Design review: a nanobody against a Clostridium PTS subunit IIA

The target is subunit IIA of a PTS sugar transporter from Clostridium, and the sequence used may be one domain of the protein.

Target sequence: MINEISDLFKKDLIYVKDVKDSNQLFEVIGHELIKKGLVKDNFVSAIIEREKNYPTGIDLSVVEGQKYNVAIPHTEREYCNSKCIVFVKIKNEINFKNMIAQDEELNVKYVFIIINNENEVQTNILSNIMDFITKKSNMDKLEQIDNEKELYEFITGKKESK

The site combines helices and loops. It includes a stretch from Asp59 to Glu64, the neighbours Met99 and Ile100, a patch around Ile72 and His74, and a helical face running from Thr123 to Thr134. The binder is a 125-residue nanobody, numbered sequentially along the chain rather than by an antibody scheme.

Starting design: EVQLVESGGGLVQPGGSLRLSCAASGVGVRYSVMGWFRQAPGKGREFVATHNRLGNYGRTNYADSVKGRFTISRDNAGNSVYLQMNSLRAEDTAVYYCLFYNYVGLFYDPDSPYWGQGTQVTVSS

Modelled complex:
């Protein structure tokens, strides 16, 4: 459960996808975000360029030998119309470069695309994501869940009434 | 305001030892990298060692040229990093710079990464 920022995750912004690389991921997801009015028309080209120049892959192997890694791609606020987080579980992991060692490629299975059109720095967004992904029990749970509804419920701690 | 305070440089004979220290303040350290780069006269800055902290977990990396001779460590609070330099050689002569950045700052802080003022290490007989 991703405590203080759970309201930034929306039911229709949780995806399970099979894509060949990060560029295809950004094109597929970015098109949906443009269609929903959440980002501007040039968001896709901006986030692809940003990831190329400032990679966002995070090596989690130090966290109790975690098998899969995370990326947290984003771009500048001028390309965004909203404040939300898109979560993607990738069926067949794809490569992102390591944020702190850009010559290293990482197998990424989970992607948090951060969309923020606000001026002020939102340090609690990143801190809460980092708190969530550095707990092995959370990552083990994400591995077990393969549908968008259950992923949403686990990440946010929100239960659908039934 | 982020501040990095370095100390421990000096003059030492070949085969000797030095211990460098760097303390970070004004910044969150729970998800952060601290480390050391060095710059010899007429050369660019060269990677020496880093400590990558992910909450309660940490990983160190070393340049091949210092592996086995230098040891990086970090205090339990995560605000200070140390470089124990053993078996020093003339080629280790350089200004050593402390490096700091946190994962959060990589996204929102235009001044990141942060560098210390540098401390001179001279290995000479």
């Amino acid at each position: 459960m991703i405590n203080e920022i759970s309201d930034l995750f929306k039911k229709d912004l949780i995806y399970v996808k099979d894509v060949k690389d990060s560029n295809q991921l950004f094109e597929v997801i970015g098109h949906e975000l443009i269609k929903k009015g959440l980002v501007k028309d040039n968001f896709v080209s901006a986030i692809i360029e940003r990831e190329k120049n400032y990679p966002t892959g995070i090596d989690l192997s130090v966290v109790e030998g975690q098998k899969y890694n995370v990326a947290i791609p984003h771009t500048e606020r001028e390309y965004c119309n909203s404040k939300c987080i898109v979560f993607v579980k990738i069926k067949n992991e794809i490569n992102f470069k390591n944020m702190i060692a850009q010559d290293e490629e990482l197998n990424v299975k989970y992607v948090f695309i951060i969309i923020n059109n606000e001026n002020e720095v939102q340090t609690n967004i990143l801190s809460n994501i980092m708190d969530f992904i550095t707990k092995k029990s959370n990552m083990d749970k994400l591995e077990q869940i393969d549908n968008e509804k259950e992923l949403y419920e686990f990440i946010t701690g929100k239960k659908e009434s039934k | 305001e982020v501040q990095l305070v370095e100390s421990g440089g000096g003059l030492v004979q070949p085969g000797g030892s030095l211990r460098l220290s760097c303390a970070a303040s004004g910044v969150g350290v729970r998800y952060s990298v601290m480390g050391w780069f060095r710059q010899a006269p007429g050369k660019g800055r060269e990677f020496v060692a880093t400590h990558n902290r992910l909450g309660n977990y940490g990983r160190t990396n070393y340049a091949d040229s210092v592996k086995g001779r230098f040891t990086i460590s970090r205090d339990n609070a995560g605000n200070s990093v140390y470089l124990q330099m053993n078996s020093l050689r003339a080629e280790d002569t350089a200004v050593y710079y402390c490096l700091f950045y946190n994962y959060v700052g990589l996204f929102y802080d235009p001044d990141s990464p942060y560098w210390g003022q540098g401390t001179q290490v001279t290995v000479s007989s």

At the outset, the binder's CDR1 meets target Asp131, CDR2 lies along the Asp59 stretch, and CDR3 covers the largely nonpolar surface around Met99 and Leu126. Each variant is built on the best design so far, called the working design, and compared with it. All structures and outcomes here are computed, and no binding has been measured.

Variant 1. For Tyr57 to Leu and Arg59 to Phe, the model predicts greatly impaired binding. In the starting design, Tyr57 rests on target Val62, Val63 and Glu64 and hydrogen-bonds to Glu64. Arg59 forms a salt bridge with target Asp59 and a hydrogen bond with Ser61. Neither replacement can supply those polar interactions, which may be why the variant finds no reliable placement.

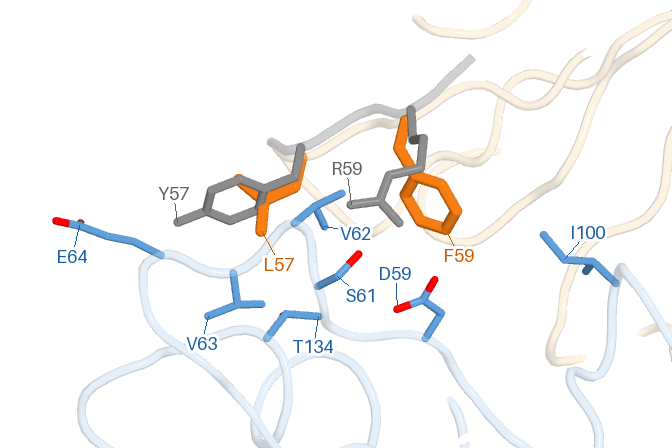
Tyr57 to Leu and Arg59 to Phe near target Asp59, Ser61, Val62 and Glu64, with old side chains gray, new ones orange and target residues blue. In every panel, a dashed line is a polar contact in that particular model; only those that persist from model to model count as bonds in the text.

Variant 2. Against the working design, Arg59 to Leu, Tyr101 to Glu, Tyr103 to Pro and Tyr108 to Leu are predicted to make a much poorer binder. The model cannot dock it with confidence. The salt bridge is again impossible, and rings are removed that covered target Met99, Ile100, Val121, Leu126 and Met130. A charge beside Ile100 and a proline constraining CDR3 are both plausible liabilities.

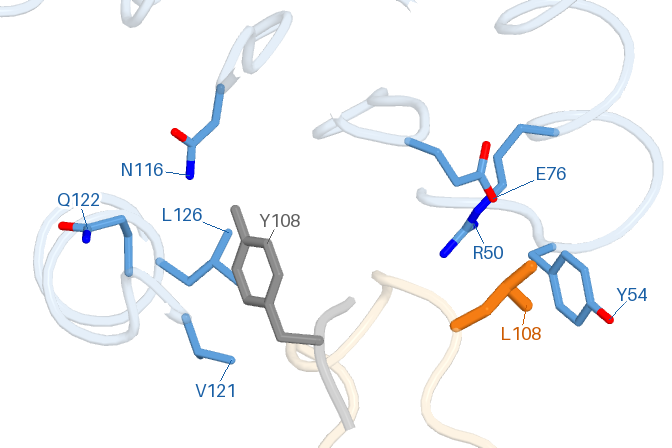
Tyr108 to Leu near target Val121, Gln122 and Leu126, with the variant laid onto the earlier design's pose.

Variant 3. With Tyr57 to Asn and Tyr108 to Ile in place, the target is predicted to be engaged better. Asn57 keeps target Val62 and Val63 but lets go of Glu64, while Ile108 keeps Val121 and leaves Leu126. Elsewhere, binder Tyr101 gains a hydrogen bond to the backbone of target Ile100, and Pro110 reaches target Tyr54. The backbone of binder Phe107 now bonds to His74, though its contacts with Thr56 and Met99 go. The smaller side chains may let the loops settle differently. Both mutations enter the working design.

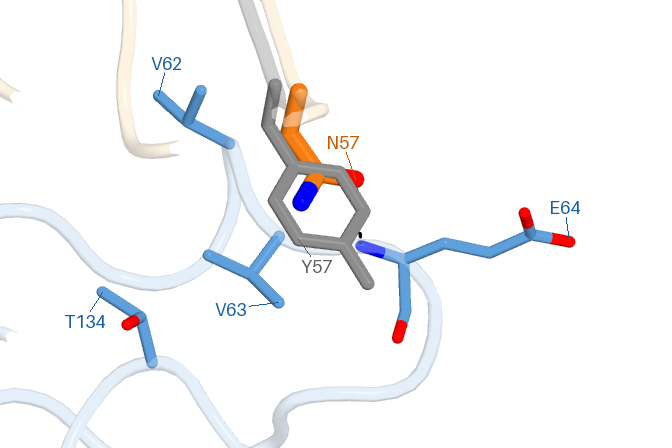
Tyr57 to Asn beside target Val62, Val63 and Glu64.

Variant 4. Following Gly58 to Met and Arg59 to Tyr, the nanobody is expected to bind far more weakly. Gly58 only grazed target Val62, and Met58 makes no lasting contact. Tyr59 still leans on Val62 but loses the Asp59 salt bridge and the hydrogen bonds to Ser61. Binder Leu54 and Asn57 also come off Val62. Despite some added CDR3 packing, CDR2 appears to have lost its polar anchor.

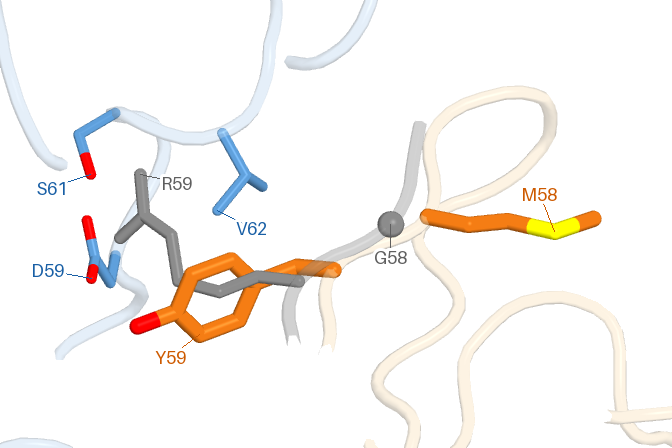
Arg59 to Tyr and Gly58 to Met beside target Asp59, Ser61 and Val62.

Variant 5. For Val33 to Leu and Phe107 to Tyr, the model predicts sharply impaired binding. Val33 touched target Ile100, and Phe107 sat among target Ile72, His74, Ile114, Gln122 and Leu126. Both replacements add bulk, and tyrosine brings a hydroxyl to a mostly nonpolar pocket. Crowding is possible at either position, but no dependable pose emerges to confirm it.

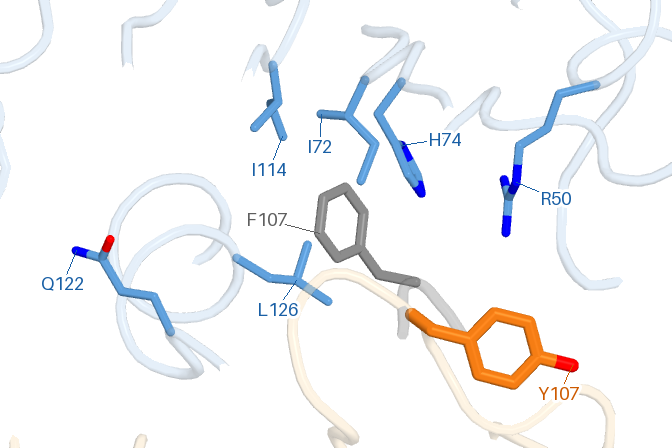
Phe107 to Tyr among target Ile72, His74, Ile114, Gln122 and Leu126.

Variant 6. Asn57 to Met, Gly58 to Leu, Tyr101 to Ile and Phe107 to Asn are predicted to leave a far poorer binder than the working design. The complex is too uncertain to read. Asparagine seems ill suited to the pocket by target Ile72 and Leu126, and losing Gly58 may strain CDR2 beside Val62. The changes next to target Val63 and Ile100 could also contribute.

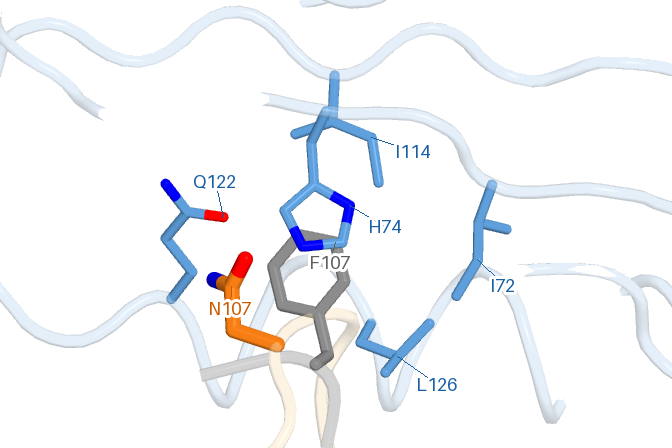
Phe107 to Asn near target Ile72, His74 and Leu126, with the variant superposed on the earlier pose.

Variant 7. With Tyr31 to Phe, Tyr101 to Phe, Val104 to Ile and Phe107 to Leu, the modelled engagement of the target is better. Phe31 still covers target Met130, Asp131 and Thr134, and Phe101 still covers Ile100, although both give up their hydrogen bonds. Ile104 extends along the target helix from Thr123 and Leu126 to Ser127. Leu107 keeps Ile72, His74 and Leu126, trades Ile114 and Gln122 for Met99, and moves its backbone hydrogen bond from His74 to Arg50. Binder Pro110 and Asp111 release target Tyr54. Better nonpolar fit may outweigh the lost bonds, though no single mutation can be credited. All four are carried forward.

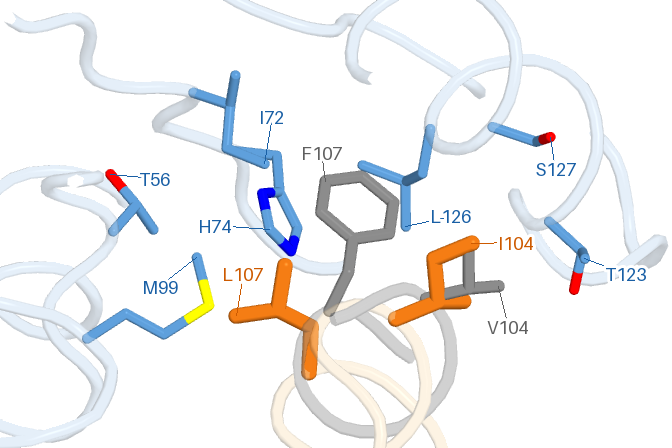
Phe107 to Leu and Val104 to Ile near target Ile72, His74, Met99, Leu126 and Ser127.

Variant 8. After Leu54 to Phe, Asn57 to Glu, Phe101 to Leu and Ile104 to Ser, predicted binding is much weaker. No trustworthy pose is found. Binder Leu54 and Asn57 lay against target Val62, where the variant puts extra bulk and a negative charge near an already acidic stretch. The smaller Leu101 and Ser104 probably cover less of target Ile100 and Leu126.

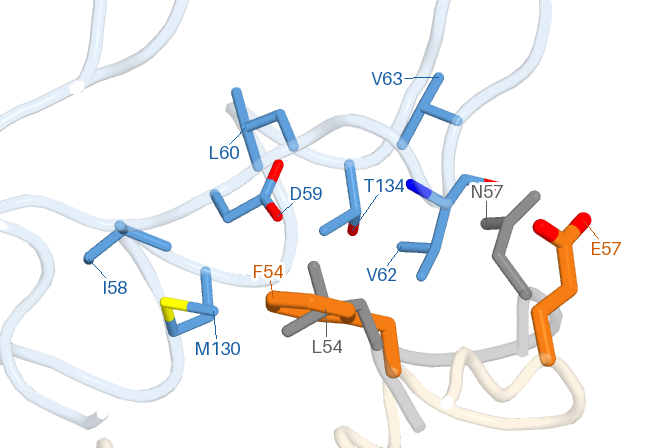
Leu54 to Phe and Asn57 to Glu near target Asp59, Val62 and Val63.

Variant 9. For Asn57 to Ile, Gly58 to Trp, Ile104 to Tyr and Leu107 to His, the computed result is severely impaired binding. Ile57 and Tyr104 keep their predecessors' partners, and Trp58 finds no stable one. His107 retains the backbone bond to target Arg50 but abandons Ile72, His74, Met99 and Leu126 for target Tyr54 and a hydrogen bond to Gln102. Binder Ile108 also loses Val121. Vacating the nonpolar pocket is a likely cost.

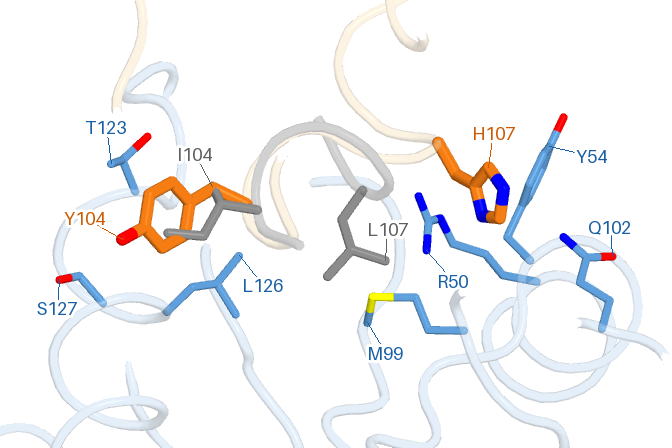
Leu107 to His and Ile104 to Tyr near target Arg50, Tyr54, Gln102 and Leu126.

Variant 10. Against the working design, Phe101 to Tyr, Tyr103 to Phe, Ile104 to Val and Leu107 to Phe are predicted to give a much poorer binder. Three of these restore earlier residues: Tyr101 stays on target Ile100, Val104 drops Ser127, and Phe107 resumes its former contacts. Phe103 touches target Met99, Ile100 and Met130 just as the tyrosine did. Binder Arg59 loses its bond to the Ser61 backbone and Leu106 leaves Ile100, but such modest shifts do not explain so large a fall.

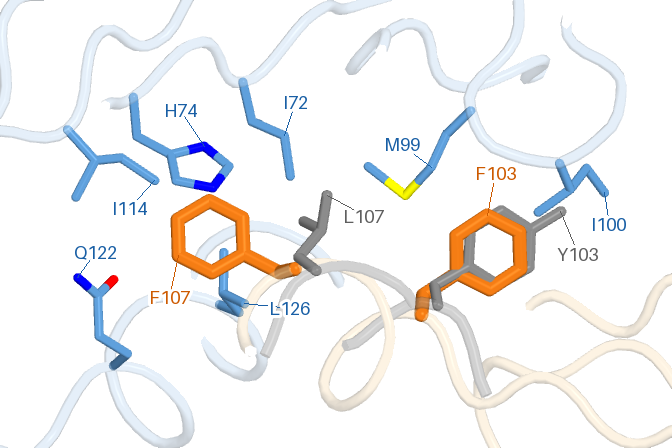
Leu107 to Phe and Tyr103 to Phe near target His74, Met99, Ile100 and Leu126.

Variant 11. With Tyr103 to Ser and Leu107 to Phe in place, the target is predicted to be engaged far worse. The model settles on no credible arrangement. Serine cannot span target Met99, Ile100 and Met130 as the ring did. Since Phe107 occupied its pocket in earlier working designs, position 103 is the likelier cause.

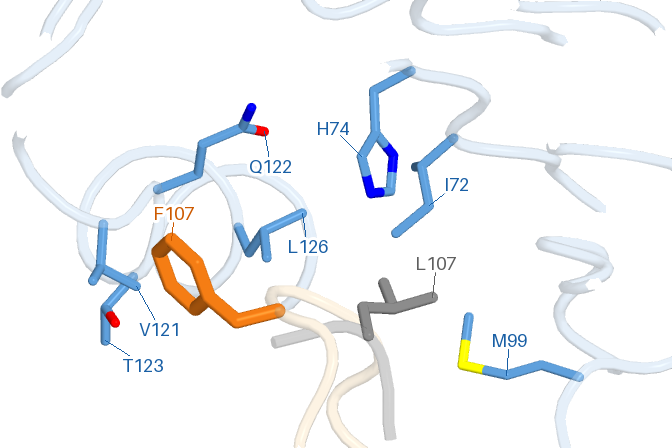
Leu107 to Phe near target Ile72, His74 and Leu126, with the variant overlaid on the earlier pose.

Variant 12. Following Gly58 to Thr, Tyr103 to Trp, Ile104 to Ala and Leu107 to Asp, the nanobody is expected to bind much more weakly. Its placement is unresolved, so any explanation is tentative. Asp107 would bury a charge near target Ile72 and Leu126, Ala104 would cover less of the helix, and Trp103 may be too large beside Met99. The flexibility of Gly58 is lost as well.

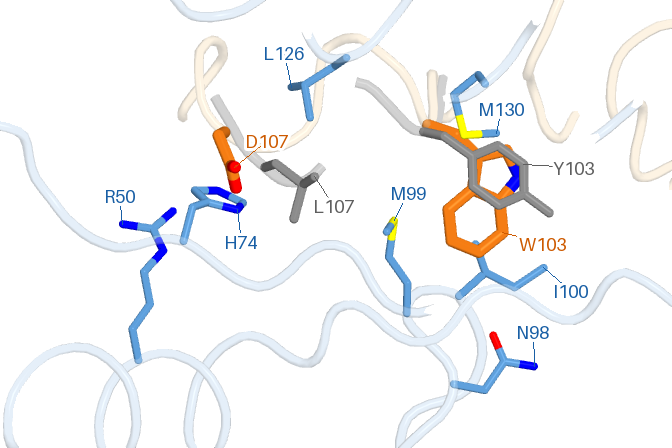
Leu107 to Asp and Tyr103 to Trp near target His74, Met99, Leu126 and Met130, with the variant laid onto the earlier pose.

Variant 13. For Asn52 to Thr, Phe101 to Tyr, Leu106 to Met and Asp109 to Glu, the model predicts essentially unaltered binding. Thr52 settles on target Val62, which Asn52 only brushed. Tyr101 loosens on Ile100, Met106 keeps Met99 but not Ile100, and position 109 still has no steady partner. New contacts from binder Leu54 and Asn57 to target Thr134 may offset the small losses. The working design stays as it is.

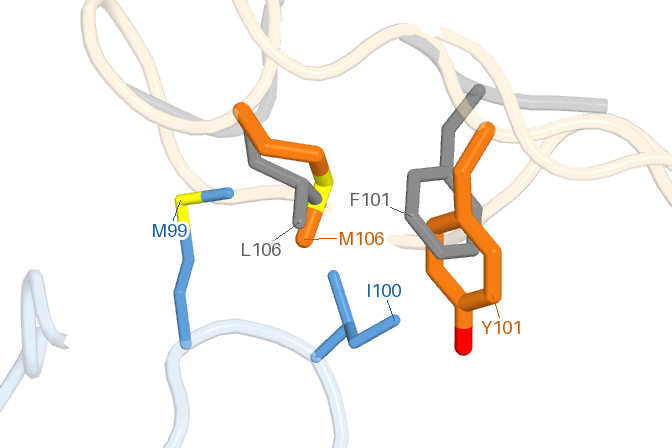
Leu106 to Met and Phe101 to Tyr beside target Met99 and Ile100.

Variant 14. Asn52 to Glu, Gly105 to Leu, Leu106 to Ala and Pro113 to Gly are predicted to leave the binder about unchanged. Glu52 skims target Val62 and Ile100 as before, and positions 105 and 113 make no sustained contact with either residue in place. Ala106 gives up most of the leucine's packing, while binder Phe101 picks up Met99 and Ile104 picks up Met130. The mutated positions appear peripheral, and none of the changes is kept.

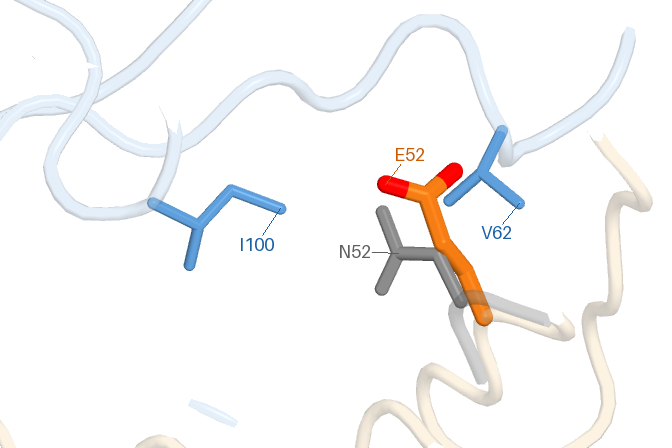
Asn52 to Glu near target Val62 and Ile100.

Variant 15. With Leu106 to Tyr and Leu107 to Phe, the target is predicted to be engaged about as well as by the working design. Tyr106 keeps target Met99, exchanges Ile100 for Tyr54, and hydrogen-bonds to Gln102 and the Pro55 backbone. Phe107 holds Ile72, His74 and Leu126 but loses Met99 and the Arg50 bond. Gains and losses seem to cancel, and the pair is not adopted. The result suggests that Phe107 alone does not account for variants 10 and 11.

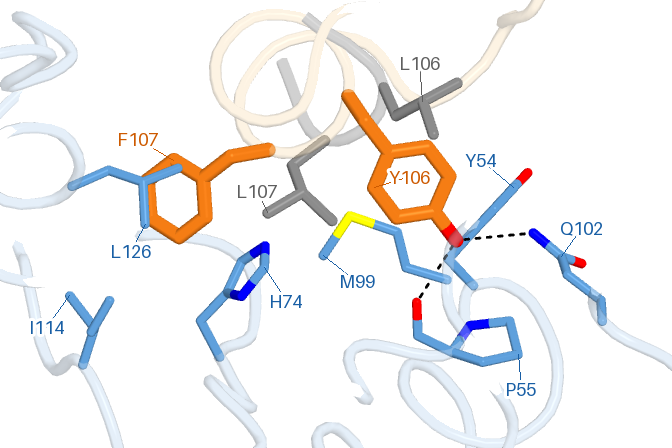
Leu107 to Phe and Leu106 to Tyr near target Tyr54, Pro55, His74, Met99 and Gln102.

Variant 16. After Asn52 to Gly, Gly58 to Ser, Tyr103 to Phe and Leu107 to Val, predicted binding is far weaker. The model gives no convincing complex. Valine may be too short to reach target Ile72 and Leu126, and moving the glycine within CDR2 could reshape the loop beside Val62. Tyr103 to Phe again accompanies a large loss, without being isolated as its cause.

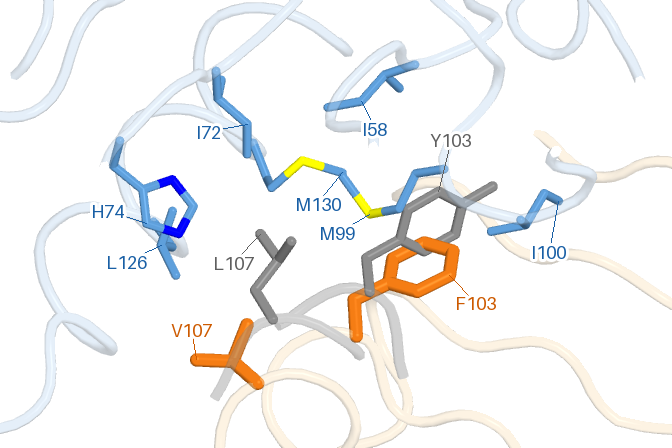
Leu107 to Val and Tyr103 to Phe near target Ile72, Met99, Leu126 and Met130, with the variant superposed on the earlier pose.

The best design overall is variant 7, which has a confidently modelled interface and is predicted to bind better than the start. It carries Tyr31 to Phe, Tyr57 to Asn, Tyr101 to Phe, Val104 to Ile, Phe107 to Leu and Tyr108 to Ile.

Final design: EVQLVESGGGLVQPGGSLRLSCAASGVGVRFSVMGWFRQAPGKGREFVATHNRLGNNGRTNYADSVKGRFTISRDNAGNSVYLQMNSLRAEDTAVYYCLFFNYIGLLIDPDSPYWGQGTQVTVSS

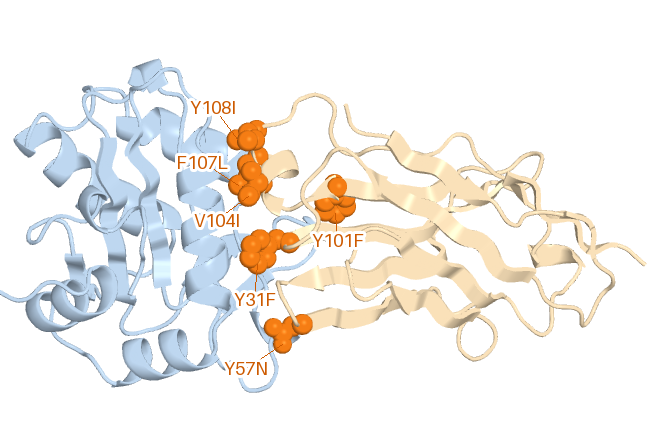
The whole final complex, with the target pale blue, the binder pale orange and the side chains that differ from the start as orange spheres.

The predictions favor a nonpolar CDR3 flanked by salt bridges. Binder Arg59 pairs with target Asp59 and bonds to Ser61, while binder Arg30, never varied, pairs with Asp131. Between them, the favored binder residues are Tyr103 across target Met99, Ile100 and Met130, an aromatic ring at 101 on Ile100, and a branched aliphatic residue at 104 against the Leu126 helix. The pocket by target Ile72 and His74 suits leucine or phenylalanine at 107. Phe31, Asn57 and Ile108 serve at the edges without their predecessors' hydroxyls, and binder positions 52, 105, 106, 109 and 113 show some latitude.

The predictions argue against replacing binder Gly58, Arg59 or Tyr103, putting a polar or short side chain at 107, or shrinking 104 to alanine or serine. Every variant with such a change fares far worse in the model. Each also carries other mutations, so these cautions rest on recurring patterns rather than isolated effects.